Designing a minibinder against a Periweissella KH domain-containing protein

The site on this KH domain-containing protein from Periweissella is mostly helical, and it mixes leucines, isoleucines and alanines with polar and charged residues. A binder has to cover the nonpolar side chains closely enough to exclude water, while leaving the polar groups either solvated or paired with a partner.

Target sequence, which may be one domain of the protein: MNEEALKNLVCTIIKPLITKPNVMTVTLTESAANISCIVSVDSSDLGKLIGYGGTTIHAIRELIFSAHLSAGKKVYIEIEALKK

Starting sequence of the 93-residue minibinder: QKLLYFLKKKFKSKEEISLFILKFLNYYSNKKNENIKLDKSELLEYFKSSNGKRFLKALYIIYGEDAIEFFKEFFKDKDEEIFKKIIEEIKKQ

Every structure and outcome here reflects how a prediction model sees the interface, and none comes from an experiment.

The starting design, which is the first lead, meets the target through its fourth helix. Binder Ile62 lies against target Leu17, Ala59, Ile60 and Leu63. Around it, binder Phe55, Ala58 and Leu59 cover target Leu63, and binder Ala58 and Ile61 touch target Ala59. Binder Tyr63 rests on target Leu17 and hydrogen bonds to the backbone of target Ile13, while binder Arg54 forms a salt bridge with target Glu62. All substitutions are in the binder, and each step starts from the current lead and is compared with it.

Step 1 changes Ser18 to Thr, Leu22 to Met and Ile62 to Lys, and the predicted effect is negative. The variant cannot be placed on the target with confidence. Ser18 and Leu22 have no stable contact in the lead, so the likeliest cause is a charged lysine entering the nonpolar patch that Ile62 covers, although that substitution is not tested alone.

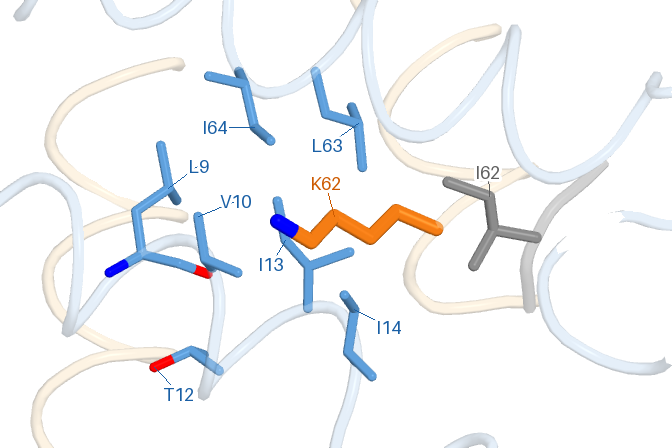
Ile62 to Lys, overlaid on the earlier pose, with the old side chain gray, the new one orange and target residues including Ile13 and Leu63 blue. These views use one predicted model apiece and draw its polar contacts as dashes; only those that persist from model to model count as bonds in the text.

In step 2, Tyr63 to Leu has a negative predicted effect. No reliable binding arrangement emerges. Leucine is nonpolar but has neither a hydroxyl to offer the backbone of target Ile13 nor a ring to lay on target Leu17, which suggests that one or both features matter.

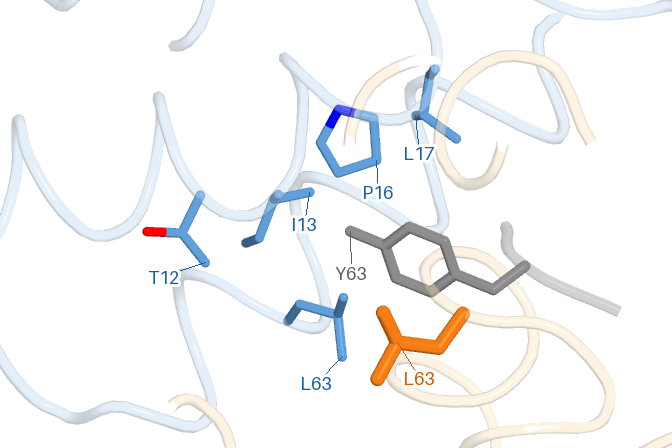
Tyr63 to Leu, overlaid on the earlier pose near target Ile13, Pro16 and Leu17.

Step 3 combines Leu25 to Phe, Ile61 to Val and Ile62 to Phe. The prediction is negative, and the binder's position becomes uncertain. Valine may reach target Ala59 less well, and a rigid ring may not fit the space that Ile62 fills. Leu25 has no regular target partner, but its substitution could also contribute.

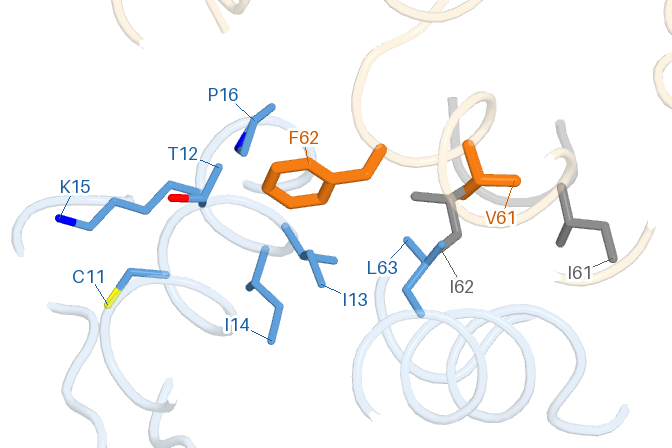
Ile62 to Phe and Ile61 to Val, overlaid on the earlier pose near target Ile13, Pro16 and Leu63.

Step 4 changes Lys23 to Glu and Ala58 to Ser, with a positive predicted effect, and both enter the current lead. The binder shifts on the target. Position 23 makes no lasting contact either way, and Ser58 touches target Ala59 and Leu63 just as alanine does. Serine appears small enough for this spot, but the contacts do not show which substitution helps.

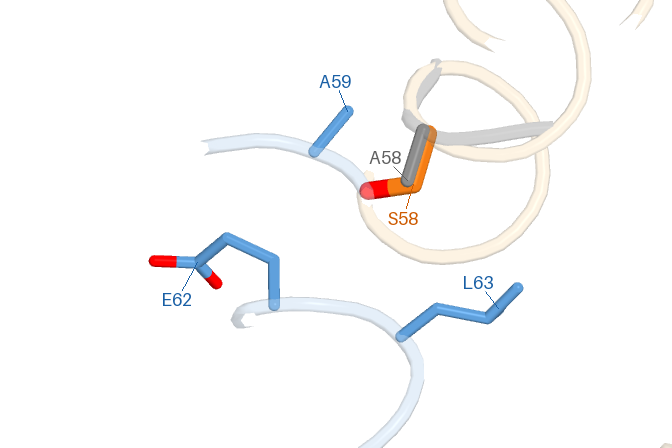
Ala58 to Ser beside target Ala59, Glu62 and Leu63.

For step 5, Ser18 to Ile, Leu25 to His and Ser29 to Phe, the predicted effect is neutral and the lead stands. In a shifted pose, His25 hydrogen bonds to target Ser66, while positions 18 and 29 remain unengaged. Binder Phe11 and Ile21 gain contact with target Thr12 and Ile13 respectively, and the salt bridge from binder Arg54 to target Glu62 returns. New contacts need not add up to a better design.

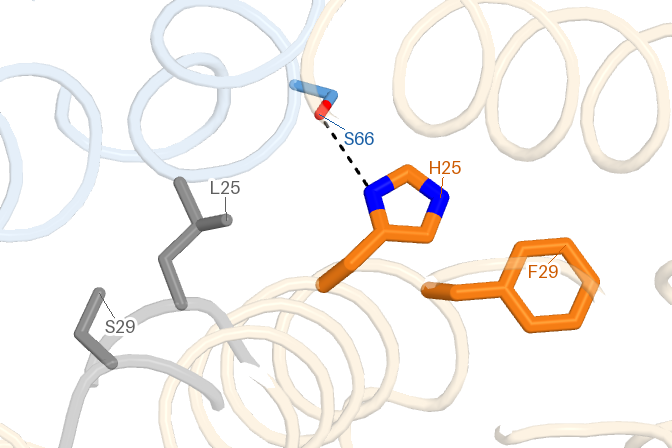
Leu25 to His and Ser29 to Phe with target Ser66, the old binder overlaid on the new pose.

Step 6 changes Phe20 to Trp, Tyr27 to Phe and Tyr28 to Leu. The prediction is essentially unchanged, and none is kept. These second-helix positions, previously out of steady contact, now reach the target: Trp20 meets its Thr12, Ile13 and Leu63, Phe27 meets its Ala67, and Leu28 grazes its Ser66. The added packing brings no evident net benefit.

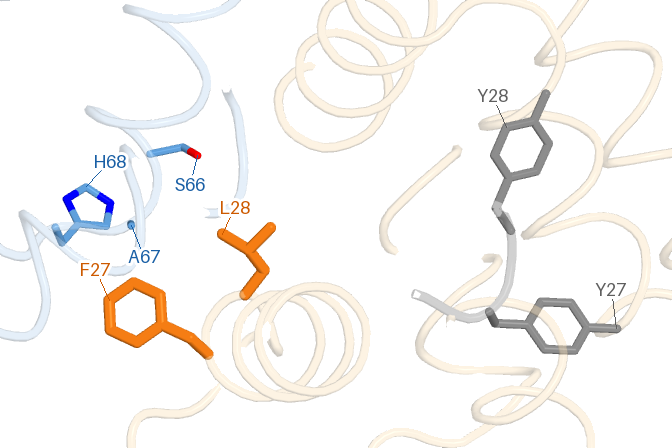
Tyr27 to Phe and Tyr28 to Leu near target Ser66, Ala67 and His68, the old binder overlaid on the new pose.

Tyr27 to Phe alone, in step 7, is neutral in the prediction and is not retained. Neither ring holds a contact with the target, so the hydroxyl seems dispensable.

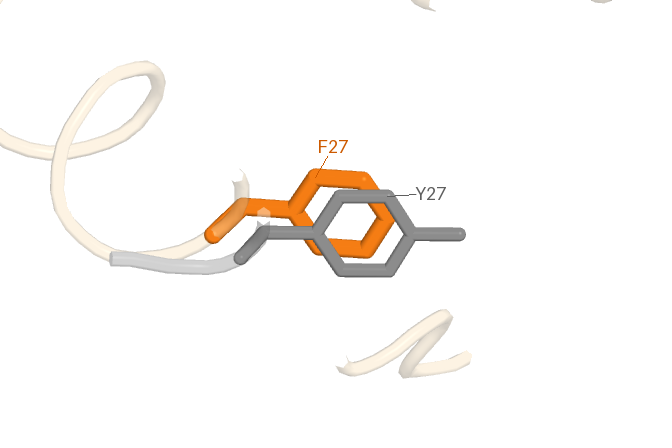
Tyr27 to Phe, with no target residue near enough to draw.

Step 8 changes Phe55 to Lys, Ile61 to Phe and Ile62 to Met, and the predicted effect is strongly negative. The binder has no dependable placement. All the original residues belong to the nonpolar face over target Ala59 and Leu63. Adding a charge, a bulky ring and a flexible chain together probably spoils that fit, though their shares cannot be separated.

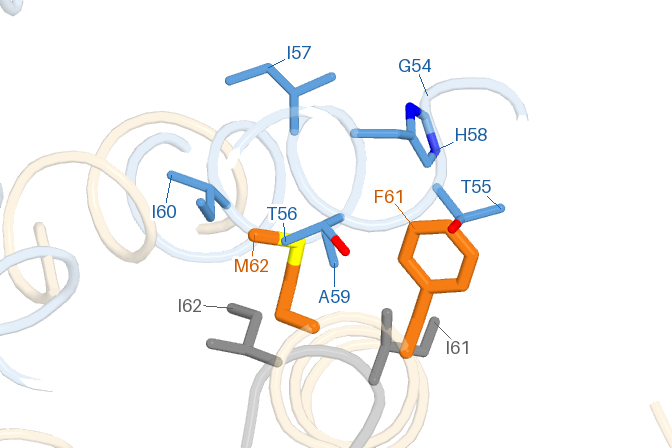
Ile62 to Met and Ile61 to Phe, overlaid on the earlier pose near target Thr56, Ala59 and Ile60.

Step 9, Glu15 to Asp, has a positive predicted effect and becomes the current lead. The glutamate in this loop has no stable partner, whereas aspartate brushes target Ala67 and His68. The pose adjusts, and binder Ser18 gains a hydrogen bond to the backbone of target Ala67. Since the charge is the same, the shorter side chain may let this end of the binder settle closer.

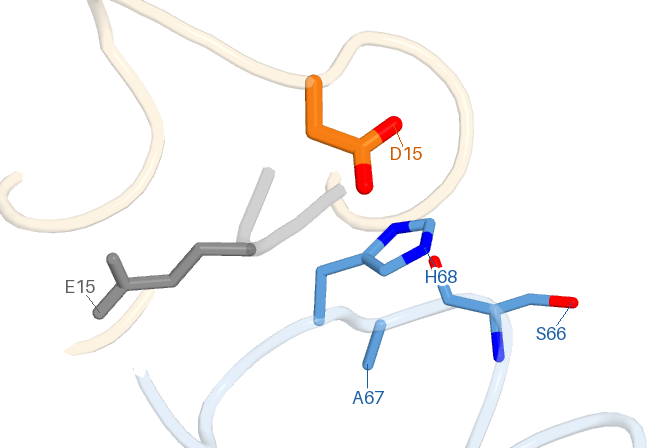
Glu15 to Asp near target Ser66, Ala67 and His68, the old binder overlaid on the new pose.

Step 10 pairs Tyr28 to Met with Tyr63 to Ile, for a strongly negative predicted effect. No trustworthy pose results. In the current lead, Tyr28 now lies on target Pro16, and Tyr63 retains its contacts with target Ile13 and Leu17. Losing both rings and the backbone hydrogen bond plausibly loosens this side of the interface.

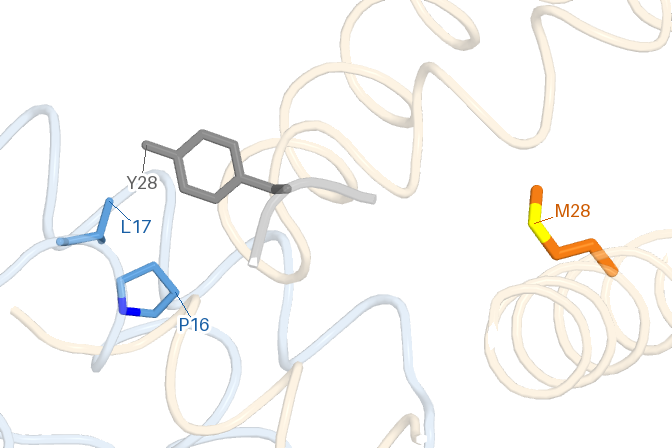
Tyr28 to Met, overlaid on the earlier pose near target Pro16 and Leu17.

Step 11 changes Lys8 to Ile, Tyr27 to Phe and Glu73 to Asn. The predicted effect is positive, and all are carried forward. None of these positions consistently touches the target before or after, but binder Leu4 gains contact with target Thr12, and binder Ile21 with target Leu63. The benefit may be indirect, through the way the binder's helices sit, and cannot be assigned to one substitution.

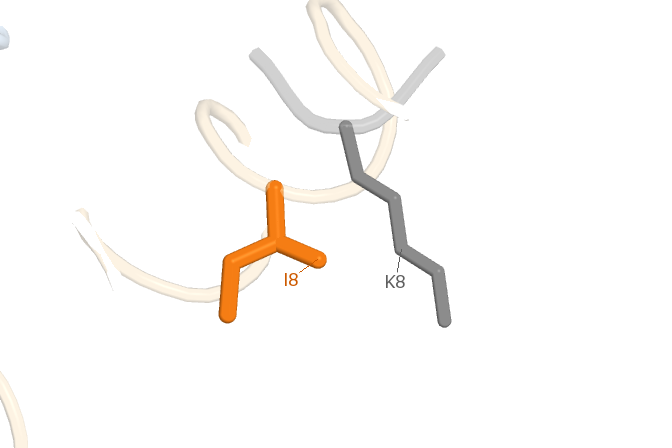
Lys8 to Ile, with no target residue close enough to show.

In step 12, Tyr5 to Phe, Phe20 to Trp and Asn33 to Leu give a positive prediction and join the current lead. Neither the old nor the new residues engage the target steadily. Elsewhere, binder Leu7 leaves target Ala5, binder Phe55 leaves target Ser66, and binder Ser18 loses its hydrogen bond to target Ala67. The contacts do not explain the improvement.

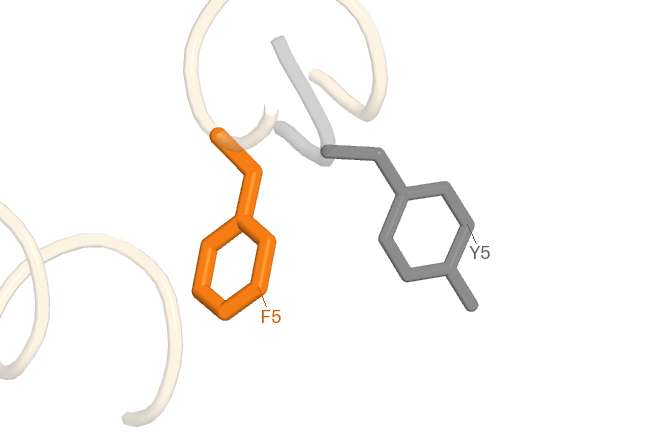
Tyr5 to Phe, with no target residue within drawing range.

Step 13 changes Tyr28 to Leu, and the predicted effect is strongly negative. The contact with target Pro16 disappears. Aromatic rings stack well against proline, and leucine probably lacks the reach and flat face to do the same. This substitution is tolerated within step 6, perhaps because the lead at that stage does not yet rest Tyr28 on the proline.

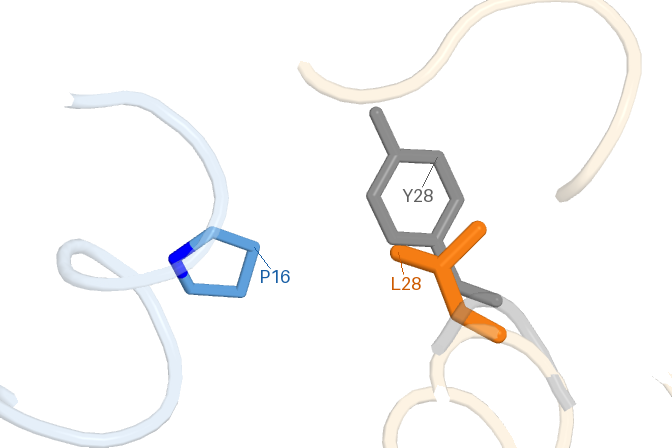
Tyr28 to Leu beside target Pro16.

Phe24 to Met and Phe47 to Leu make up step 14, whose predicted effect is strongly negative. The binder adopts a different pose, with Met24 against target Leu9 and Leu47 making no regular contact. Neither phenylalanine is a steady interface residue in the lead, so one or both may support the binder's own fold.

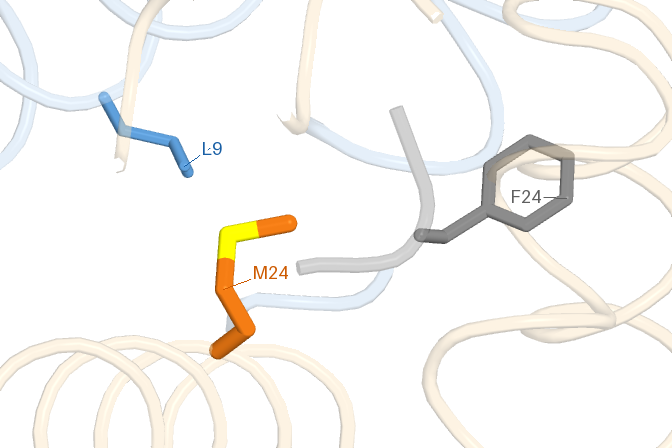
Phe24 to Met near target Leu9, the old binder overlaid on the new pose.

Step 15 changes Phe24 to Met, Tyr28 to Leu and Phe70 to Met. The prediction is sharply negative. Positions 24 and 70 stay off the interface, and position 28 loses target Pro16. As the pose shifts, binder Tyr63 gains packing against target Ile13, but binder Leu4, Ile17 and Ile21 lose target Asn8, Ser66 and Leu63 respectively. Given step 13, removing Tyr28 could be enough to explain the result.

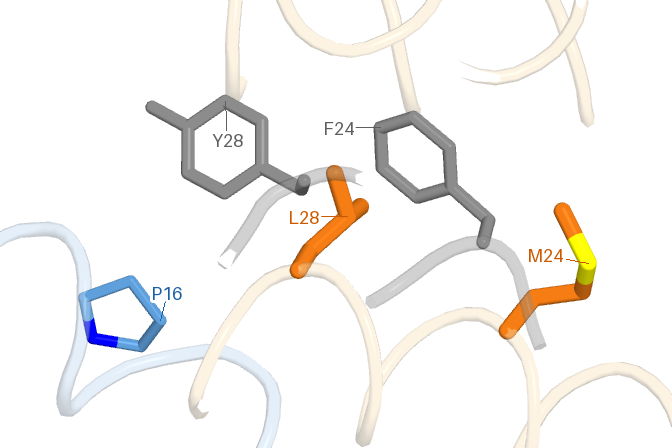
Tyr28 to Leu and Phe24 to Met with target Pro16.

In step 16, Leu3 to Lys, Ile17 to Ala and Ser58 to Ala have a negative predicted effect. Position 3 remains unengaged, Ala17 still meets target Ser66, and Ala58 touches target Leu63 as well as Ala59. Binder Leu4 loses target Asn8. That loss or the smaller surface at position 17 may matter, as may the reversal of a step 4 substitution.

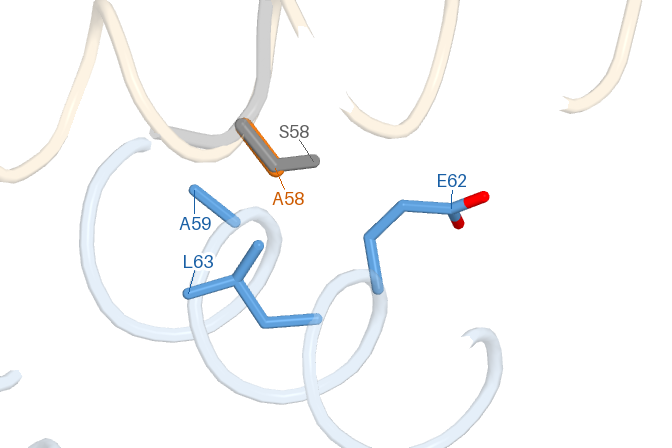
Ser58 to Ala beside target Ala59, Glu62 and Leu63.

Step 17 changes Phe11 to Trp, Asp15 to Pro and Phe55 to Lys, with a strongly negative predicted effect. In a shifted pose, position 11 trades target Met1 for Leu9, Ala67 and Leu69, and position 15 loses target Ala67 and His68. Position 55 gives up target Leu63 for a salt bridge with target Glu62 and contact with target Ser66. Binder Arg54 and Ser58 gain packing against that glutamate, while binder Leu4 and Ile17 lose target Asn8 and Ser66. The new ion pair apparently does not offset the losses, though no single substitution can be blamed.

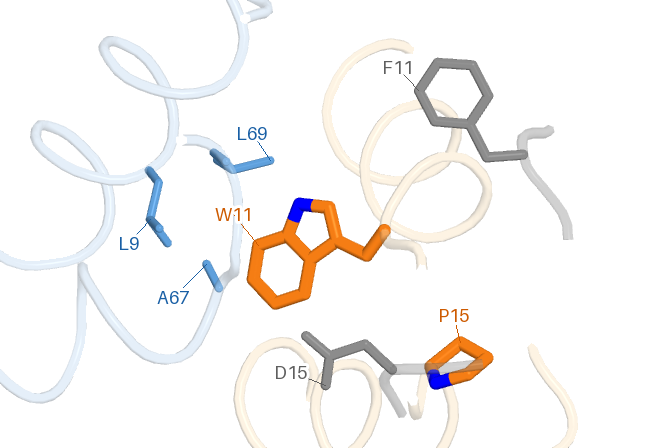
Phe11 to Trp and Asp15 to Pro near target Leu9, Ala67 and Leu69, the old binder overlaid on the new pose.

The best design overall is the lead from step 12, which carries the substitutions of steps 4, 9, 11 and 12. It is predicted to be far better than the start, and its interface is modelled with confidence.

Final sequence: QKLLFFLIKKFKSKDEISLWILEFLNFYSNKKLENIKLDKSELLEYFKSSNGKRFLKSLYIIYGEDAIEFFKNFFKDKDEEIFKKIIEEIKKQ

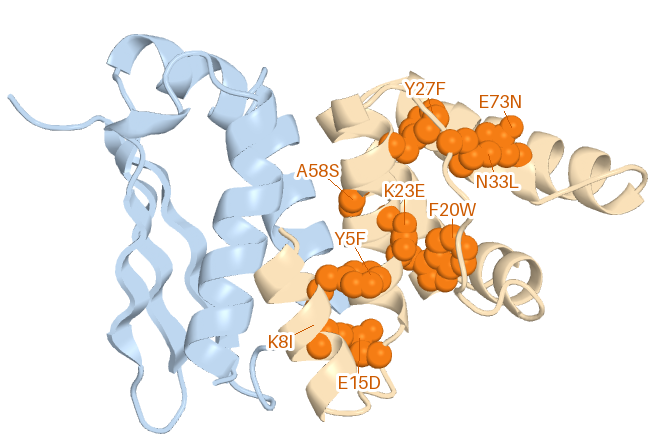
The final complex, with the target pale blue, the binder pale orange and side chains that differ from the start as orange spheres.

The predictions favor a binder that covers target Leu17, Ala59, Ile60 and Leu63 with a nonpolar helical face: Phe55, Leu59, Ile61 and Ile62, beside a small Ser58. They favor tyrosine at binder position 63, bonding to the backbone of target Ile13, and at position 28, lying on target Pro16. Nonpolar binder residues Leu4, Phe11, Ile17, Ile21 and Leu25 extend the contact surface. At the margins, binder Arg54 pairs with target Glu62, and the short binder Asp15 is preferred to glutamate next to target Ala67 and His68.

The predictions argue against aliphatic replacements for either interface tyrosine. Less certainly, because the evidence comes from combined substitutions, they disfavor lysine at binder position 55 or 62, reshaping Ile61 and Ile62, and replacing Phe24 with methionine. Positions outside the interface are worth varying, since some predicted gains arise there while the nonpolar face stays intact.